Recognition of a TIGR02450 family Trp-rich protein by an antibody Fv

The starting design was an antibody Fv directed at a TIGR02450 family Trp-rich protein, of which the sequence below may represent a single domain. Every statement about binding was inferred from predicted structures, and neither the structures nor the outcomes were measured.

Target: MNRLNPRKLLLSKWTAAHPQRREKHFLVTELFCDEEGTVLDIELQAVLTRRCQRLSWQTLQNDSEWRMGWR

Starting design: VH: QVQLVQSGGGLVQPGGSLRVSCAASGFPFRVFVMDWVRQAPGKGFEWVGRSAKLRGIDTTEYAASVRGRFTISRHTSEDLLYLELNTVKTEDTAVYFCARAVGFDEDDPEQGVIYDIWGQGTMVTVSS VL: DIQMTQSPSSVSASVGDRVIITCRASQGIDDELAWYQQKPGRAPRLLIYDADDLLSGVPSRFSGRGSGTEFTLTINSLQPEDFATYYCQQSDRAPATFGGGTKVEIK

Predicted structure:
Amino acid sequence: MNRLNPRKLLLSKWTAAHPQRREKHFLVTELFCDEEGTVLDIELQAVLTRRCQRLSWQTLQNDSEWRMGWR
Amino acid sequence: QVQLVQSGGGLVQPGGSLRVSCAASGFPFRVFVMDWVRQAPGKGFEWVGRSAKLRGIDTTEYAASVRGRFTISRHTSEDLLYLELNTVKTEDTAVYFCARAVGFDEDDPEQGVIYDIWGQGTMVTVSS
Amino acid sequence: DIQMTQSPSSVSASVGDRVIITCRASQGIDDELAWYQQKPGRAPRLLIYDADDLLSGVPSRFSGRGSGTEFTLTINSLQPEDFATYYCQQSDRAPATFGGGTKVEIK
């Protein structure tokens, strides 16, 4: 499991372990918080296609699918 | 509005110096690898150099043809990329483009990249 | 460095024609090839990456194919706005290297 502080995920760089449609490198472009400021979701953007998806931040904890950095 | 807007350039004598600037907007400039690529009149493109931040450390790389004469730097708080051309030669005459590189591999810097965003280009003419 | 050879150097064609541009690498580059369009006085525009993947917003009349050392860009049903010079670029190994370009002229 990737050990993460969700408040520090903004602009973090990520690599898909199993790229689809040759979308390999990703960037966290937004954090979504509840009313108390707790991070719930992130916006993850495929760098090349600019396709965005909204995911729970815990999705990035899965180190079988996500590696930190652009590798 | 993702864009790169260039300024500077112009006419310079052999042995002289000048600076080309590249202003980024609409994307998080500080996390991206940025390259300089030049196009001599009527010719194709030649990679000139690279500015990257690898694990928080600024790195620069240069083509052999310009190493020791050109310097790449960033002013990250202003989203500016610079190319300083020194000791210029007539073969440096070209349009200089800044470009955003995609596909850079931090574990394998020899991995190639592509350029998805380009500045409009800046003409540098080296002539006596 | 990987050398890229592009042919033809120019082609004259009519609107509606099919144009095929060829690019050859001096060594195998798998599918690590990009195509750019450049209009006079303008910056290049990325059209295709990984030999055959169109960037979002690029018209479907553009297509790419190839792997290894030989690659093609095809423009189906040439349009007036396709008048430009086209460049291939290998993205397999640093430094980036480009083909010499193909100028497409509209009759």

Numbering runs sequentially along each chain and follows no antibody scheme. Residues labelled heavy or light belong to the binder.

In the starting model, CDR-H1 covered a largely nonpolar patch. Heavy Pro28 rested on target Leu11 and Leu27, heavy Val31 on target Lys13 and Leu27, and heavy Phe32 on target Leu27, Val47 and Trp70. From CDR-H3, heavy Val102 met target Val47 and Leu48, while heavy Glu106, Asp107 and Asp116 formed salt bridges with target Lys13, Arg71 and Arg50, respectively. Light Tyr49 and Leu55 lay against target Leu48, and light Asp31, Asp50, Asp52 and Asp53 gathered around target Arg22. Each candidate was made from the best design so far, called the template, and compared with it.

(1) Heavy p.Phe32Leu, in CDR-H1, was strongly disfavored by the calculation. The phenyl ring had spanned target Leu27, Val47 and Trp70, whereas the leucine candidate could not be placed reliably on the target. A smaller, nonaromatic side chain probably filled this patch less well, although its own contacts remained unknown.

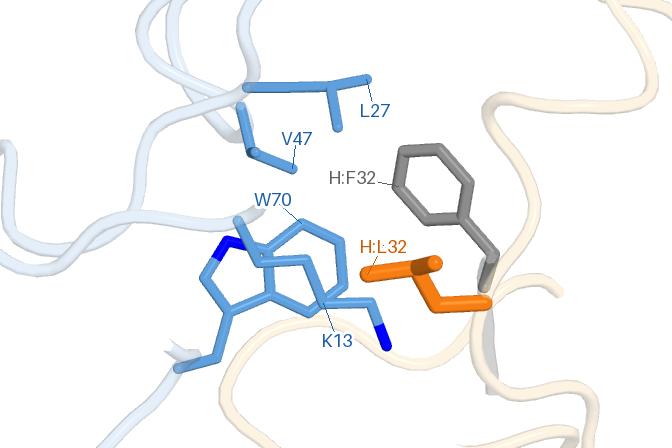
Heavy p.Phe32Leu is laid onto the template's pose near target Lys13, Leu27, Val47 and Trp70, with the old side chain gray, the new one orange and target residues blue. Here and below, any dashes link polar atoms that lie close in one sampled model; some don't hold up in repeat predictions, and the text doesn't count them.

(2) The calculation also disfavored heavy p.Val31Gln, in the same loop, by a wide margin. Valine had lain against target Lys13 and Leu27, with its backbone hydrogen-bonded to the lysine. No dependable pose emerged with glutamine, whose longer, polar side chain may have been a poor match for that surface.

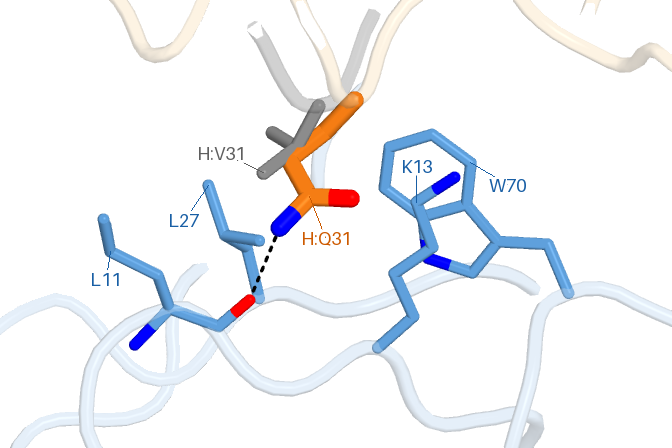
Heavy p.Val31Gln is shown with target Leu11, Lys13, Leu27 and Trp70.

(3) Heavy p.Glu106Asp, in CDR-H3, was neither favored nor disfavored, and the template stood. The shorter acid kept both the salt bridge to target Lys13 and the main-chain hydrogen bond with target Trp70, which plausibly explained the tolerance. Contacts shifted elsewhere without net effect: heavy Asp116 lost its salt bridge to target Arg50, for example, while heavy Val2 came against that arginine.

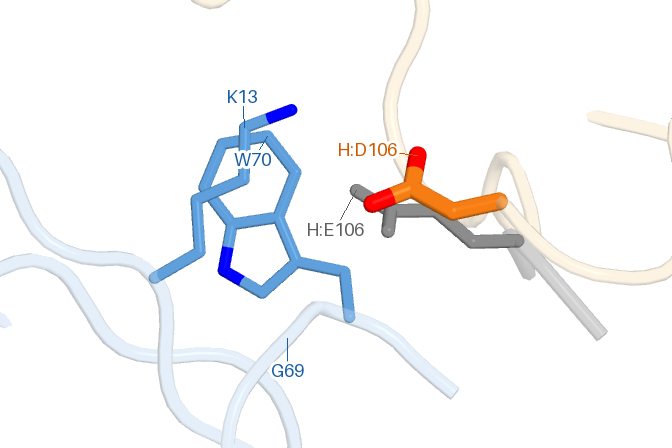
Heavy p.Glu106Asp is shown with target Lys13, Gly69 and Trp70.

(4) The calculation was indifferent to heavy p.Gly103Ile, also in CDR-H3, and it was not retained. Glycine had only grazed target His25, and isoleucine settled against it. Any benefit may have been offset by losses elsewhere, including the salt bridge from light Asp31 to target Arg22.

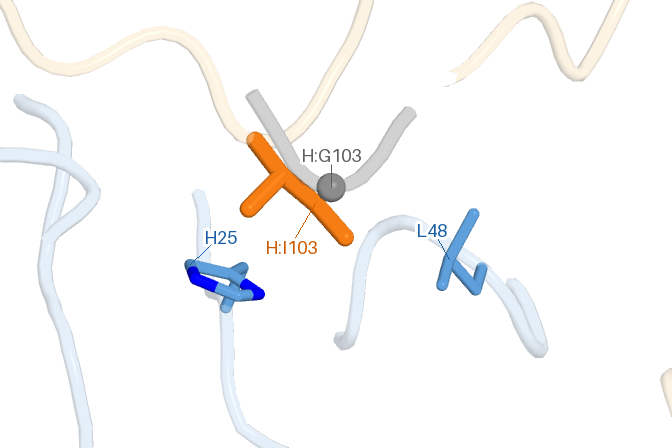
Heavy p.Gly103Ile appears beside target His25 and Leu48.

(5) Light p.Tyr49Leu, at the framework position preceding CDR-L2, was disfavored. Leucine touched target Leu48 as tyrosine had, but light Leu55 lost contact with that residue. Target Arg22 also lost its salt bridge to light Asp31 and its packing against light Asp50. In this template, the cost seemed to fall on the surrounding contacts.

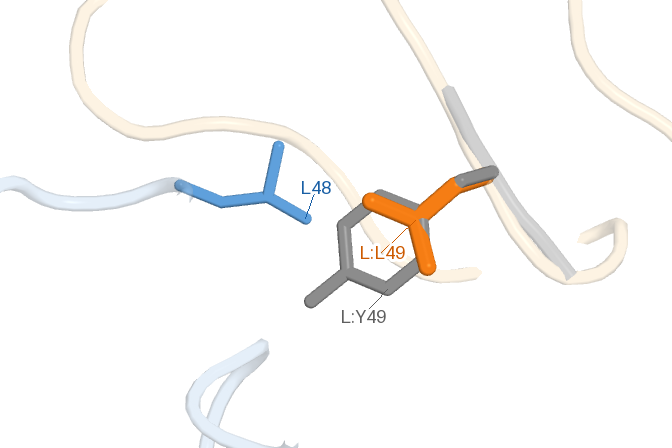
Light p.Tyr49Leu is shown with target Leu48, the old binder laid onto the new pose.

(6) Heavy p.Val102Tyr, in CDR-H3, was strongly favored by the calculation, and the candidate became the template. Tyrosine preserved valine's contacts with target Val47 and Leu48 and extended to target His25, lying against it and hydrogen-bonding to its backbone. A ring tipped with a hydroxyl apparently suited a nonpolar surface with a polar main-chain group at its edge. The gain came although heavy Val31 drew away from target Leu27 and heavy Asp116 exchanged its salt bridge to target Arg50 for contact with target Leu48.

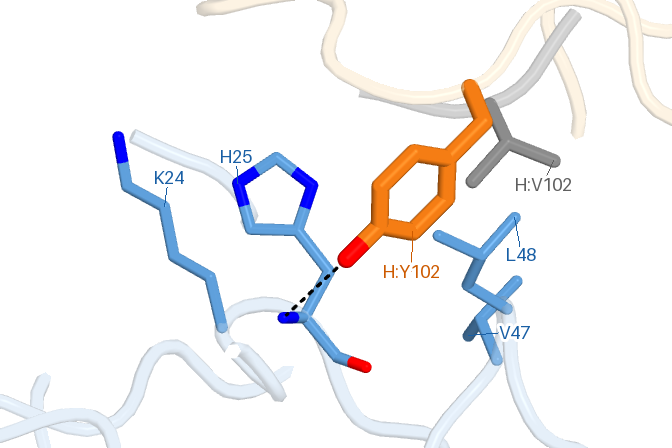
Heavy p.Val102Tyr is shown with target Lys24, His25, Val47 and Leu48.

(7) Light p.Asp52Ser, in CDR-L2, made no appreciable difference and was set aside. The salt bridge to target Arg22 disappeared, and serine found no lasting partner. Neighboring acids, together with new packing by light Tyr49 against that arginine, may have made the bridge dispensable.

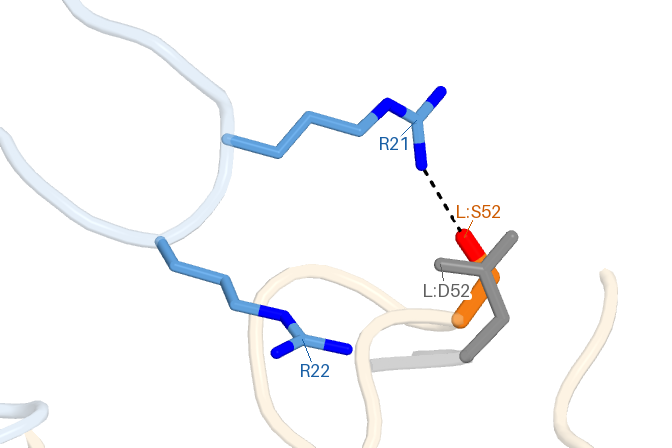
Light p.Asp52Ser appears beside target Arg21 and Arg22.

(8) The calculation disfavored heavy p.Asp105Pro, in CDR-H3. Both residues rested on target Arg71, and heavy Val31 even regained target Leu27, so the contacts did not explain the decline. Proline may have constrained the loop, or the negative charge may have been useful near the arginine.

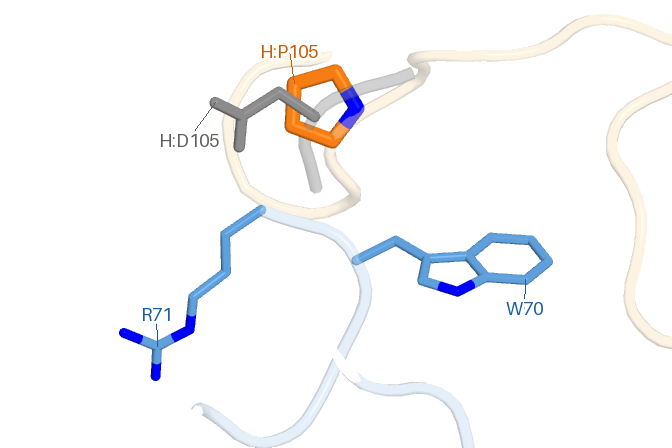
Heavy p.Asp105Pro is shown with target Trp70 and Arg71.

(9) Light p.Glu32Lys, a charge reversal in CDR-L1, was favored and entered the template. Neither residue made a persistent contact with the target. Elsewhere, heavy Val31 returned to target Leu27 and light Tyr49 settled against target Arg22, while light Asp53 lost its packing and salbridge-forming approach to that arginine. The effect was presumably indirect, and these mixed changes did not establish its cause.

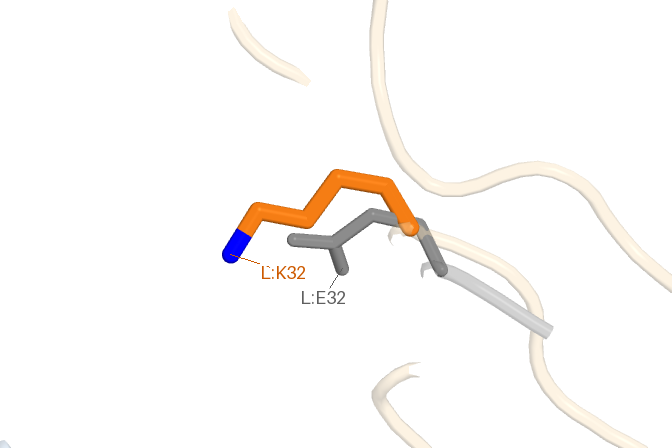
Light p.Glu32Lys is shown with no target residue near enough to be drawn.

(10) Heavy p.Arg100Ser, at the base of CDR-H3, was disfavored by the calculation. Arginine had stood close to the like charge of target Arg50, and serine removed that apparent repulsion without making a stable contact of its own. The interface offered no explanation, but the arginine may have helped to hold the loop in shape.

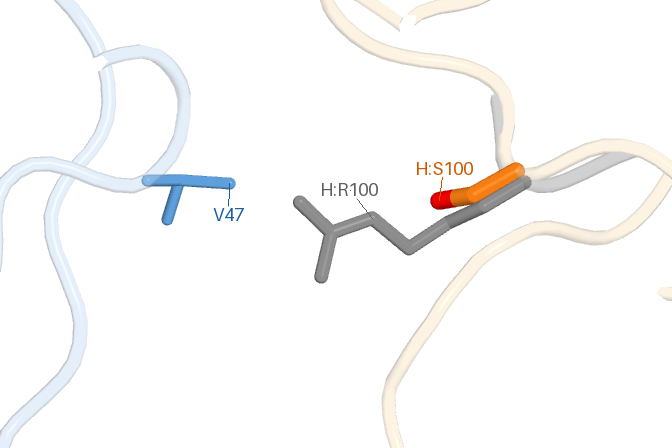
Heavy p.Arg100Ser appears beside target Val47.

(11) The calculation strongly disfavored heavy p.Tyr102Met. Methionine still covered target Val47 and Leu48 but neither lay against target His25 nor bonded to its backbone. Nonpolar contact with the aliphatic pair therefore seemed insufficient to replace the ring and its hydroxyl.

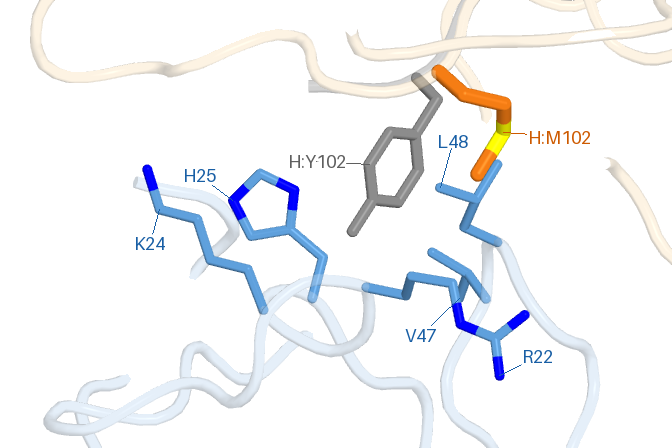
Heavy p.Tyr102Met is shown with target Arg22, Lys24, His25, Val47 and Leu48.

(12) The framework replacement light p.Tyr49Arg was disfavored. In this template, tyrosine lay against target Arg22 and Leu48 and hydrogen-bonded to the backbones of target Arg21 and Arg22. Arginine kept all but the bond to Arg22, and light Asp53 recovered its salt bridge to that residue. A positive charge beside the target's arginines was a plausible source of the penalty.

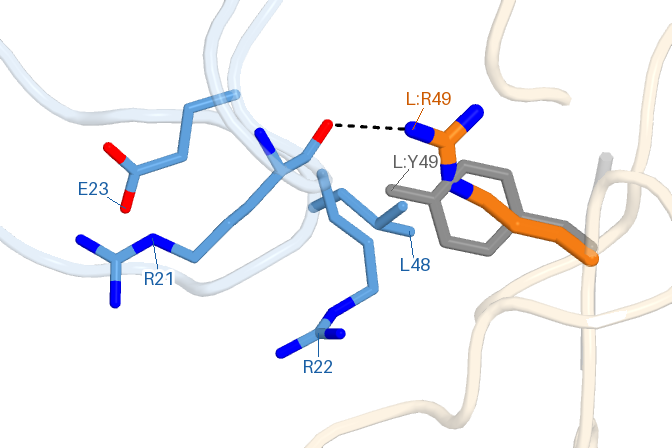
Light p.Tyr49Arg is shown with target Arg21, Arg22, Glu23 and Leu48.

(13) Heavy p.Gly103Trp, in CDR-H3, was disfavored by the calculation. Glycine's glancing contact with target His25 gave way to an equally faint one with target Trp70. The adjacent heavy Tyr102 switched its hydrogen bond from the backbone of target His25 to the side chain. Since isoleucine had been tolerated here in an earlier template, the larger indole may have disturbed the tyrosine while adding little itself.

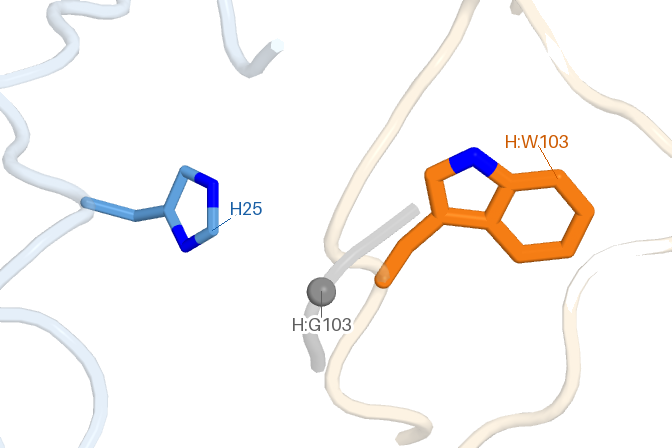
Heavy p.Gly103Trp appears beside target His25.

(14) The calculation disfavored heavy p.Val31Phe, in CDR-H1. Phenylalanine reached target Leu11 but gave up valine's contacts with target Lys13 and Leu27, including the backbone hydrogen bond to the lysine. Together with the glutamine candidate, this suggested that the position called for compactness as well as nonpolar character.

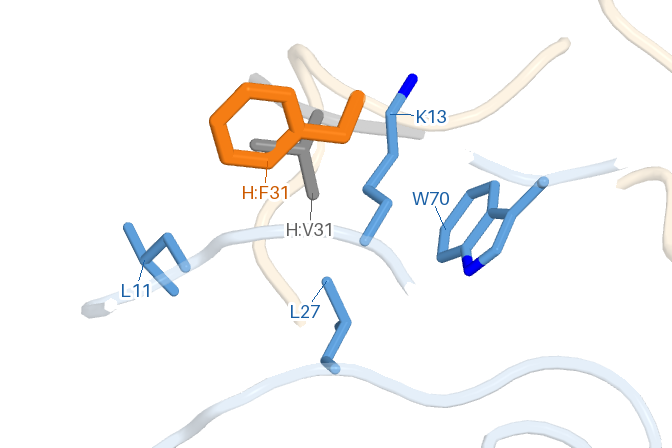
Heavy p.Val31Phe is shown with target Leu11, Lys13, Leu27 and Trp70.

(15) Light p.Ser56Asn, in CDR-L2, came out level with the template and was not kept. Serine had only brushed target Arg22, whereas asparagine hydrogen-bonded to it. Such a bond at the rim of an interface may do little more than replace one to water.

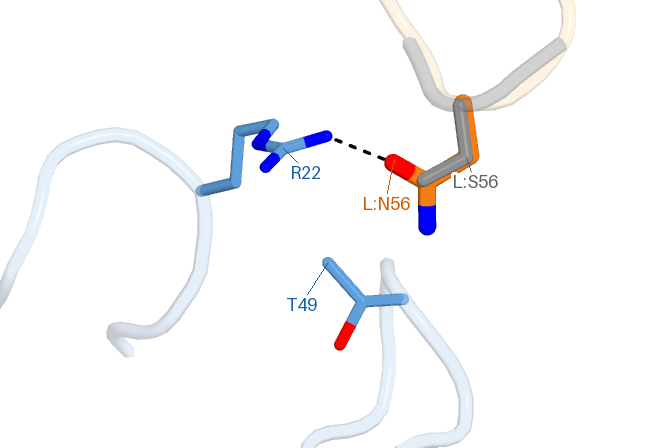
Light p.Ser56Asn appears beside target Arg22 and Thr49.

(16) Light p.Asp52Trp, in the same loop, was neither favored nor disfavored, leaving the template unchanged. Aspartate had by now formed a salt bridge with target Arg21, which tryptophan scarcely reached. As with serine, removing the acid carried no evident cost, consistent with a permissive peripheral site.

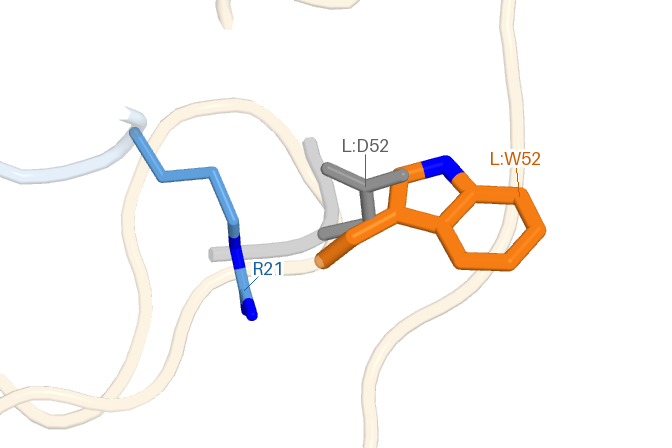
Light p.Asp52Trp is shown with target Arg21.

(17) Light p.Tyr49Leu, now made in a template carrying heavy Tyr102 and light Lys32, was favored by the calculation and retained. Leucine surrendered the hydrogen bonds to the backbones of target Arg21 and Arg22 but stayed against target Arg22 and Leu48. Light Asp53 regained its packing and salt bridge with target Arg22, although that had also happened in the disfavored arginine candidate. Leucine perhaps allowed this arrangement without adding a positive charge. The reversal from candidate 5 showed a dependence on background, but did not reveal which intervening replacement was responsible.

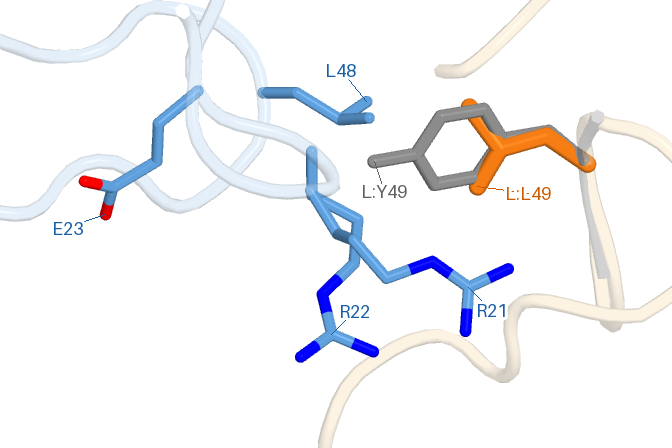
Light p.Tyr49Leu is shown with target Arg21, Arg22, Glu23 and Leu48.

(18) Heavy p.Tyr102Val, a return to the starting residue, was strongly disfavored. Valine held on to target Val47 and Leu48 but lost the packing against target His25 and the hydrogen bonds that tyrosine now made to the backbones of target Lys24 and His25. The backbone of light Leu54 also released target Arg22. The result supported the inference that tyrosine's reach to the histidine and nearby main chain underlay its advantage.

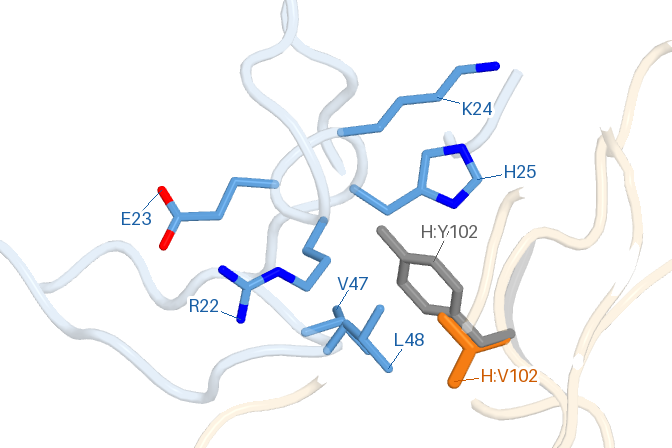
Heavy p.Tyr102Val is shown with target Arg22, Glu23, Lys24, His25, Val47 and Leu48.

The best design overall was candidate 17, which combined heavy p.Val102Tyr, light p.Glu32Lys and light p.Tyr49Leu. The calculation strongly favored it over the starting design, and its interface was predicted with confidence.

Final design: VH: QVQLVQSGGGLVQPGGSLRVSCAASGFPFRVFVMDWVRQAPGKGFEWVGRSAKLRGIDTTEYAASVRGRFTISRHTSEDLLYLELNTVKTEDTAVYFCARAYGFDEDDPEQGVIYDIWGQGTMVTVSS VL: DIQMTQSPSSVSASVGDRVIITCRASQGIDDKLAWYQQKPGRAPRLLILDADDLLSGVPSRFSGRGSGTEFTLTINSLQPEDFATYYCQQSDRAPATFGGGTKVEIK

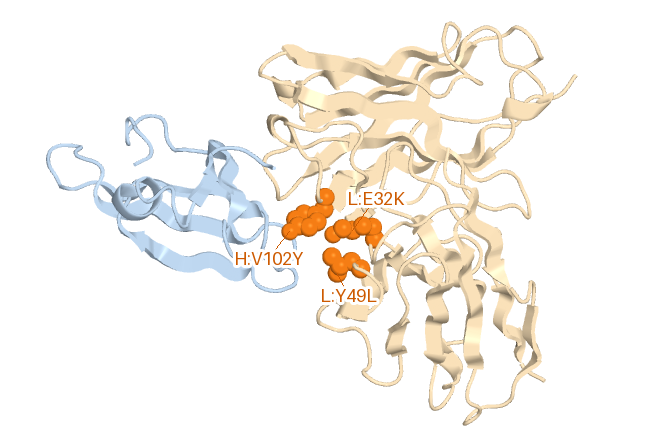
The final complex is shown with the target pale blue, the binder pale orange and the side chains that differ from the start as orange spheres.

Taken together, the predictions favored a binder whose heavy chain covered the target's nonpolar patch with closely fitted side chains. These were a compact valine at heavy 31 against target Lys13 and Leu27, an aromatic ring at heavy 32 across target Leu27, Val47 and Trp70, and above all a tyrosine at heavy 102, linking target Val47 and Leu48 to the backbone around target His25. An acid of either length served at heavy 106, opposite target Lys13. Heavy Arg100, heavy Asp105 and light Lys32 were preferred to the alternatives examined, for reasons the contacts left open. Acids in CDR-L2 complemented target Arg21 and Arg22, although the one at light 52 was dispensable, and leucine was favored at light 49 only in the later background.

The predictions argued against longer or bulkier side chains at heavy 31, loss of the ring at heavy 32 or 102, tryptophan at heavy 103, proline at heavy 105 and arginine at light 49. They gave little weight to the polar contacts gained or lost at light 52 and 56, and much more to the fit of heavy 31, 32 and 102.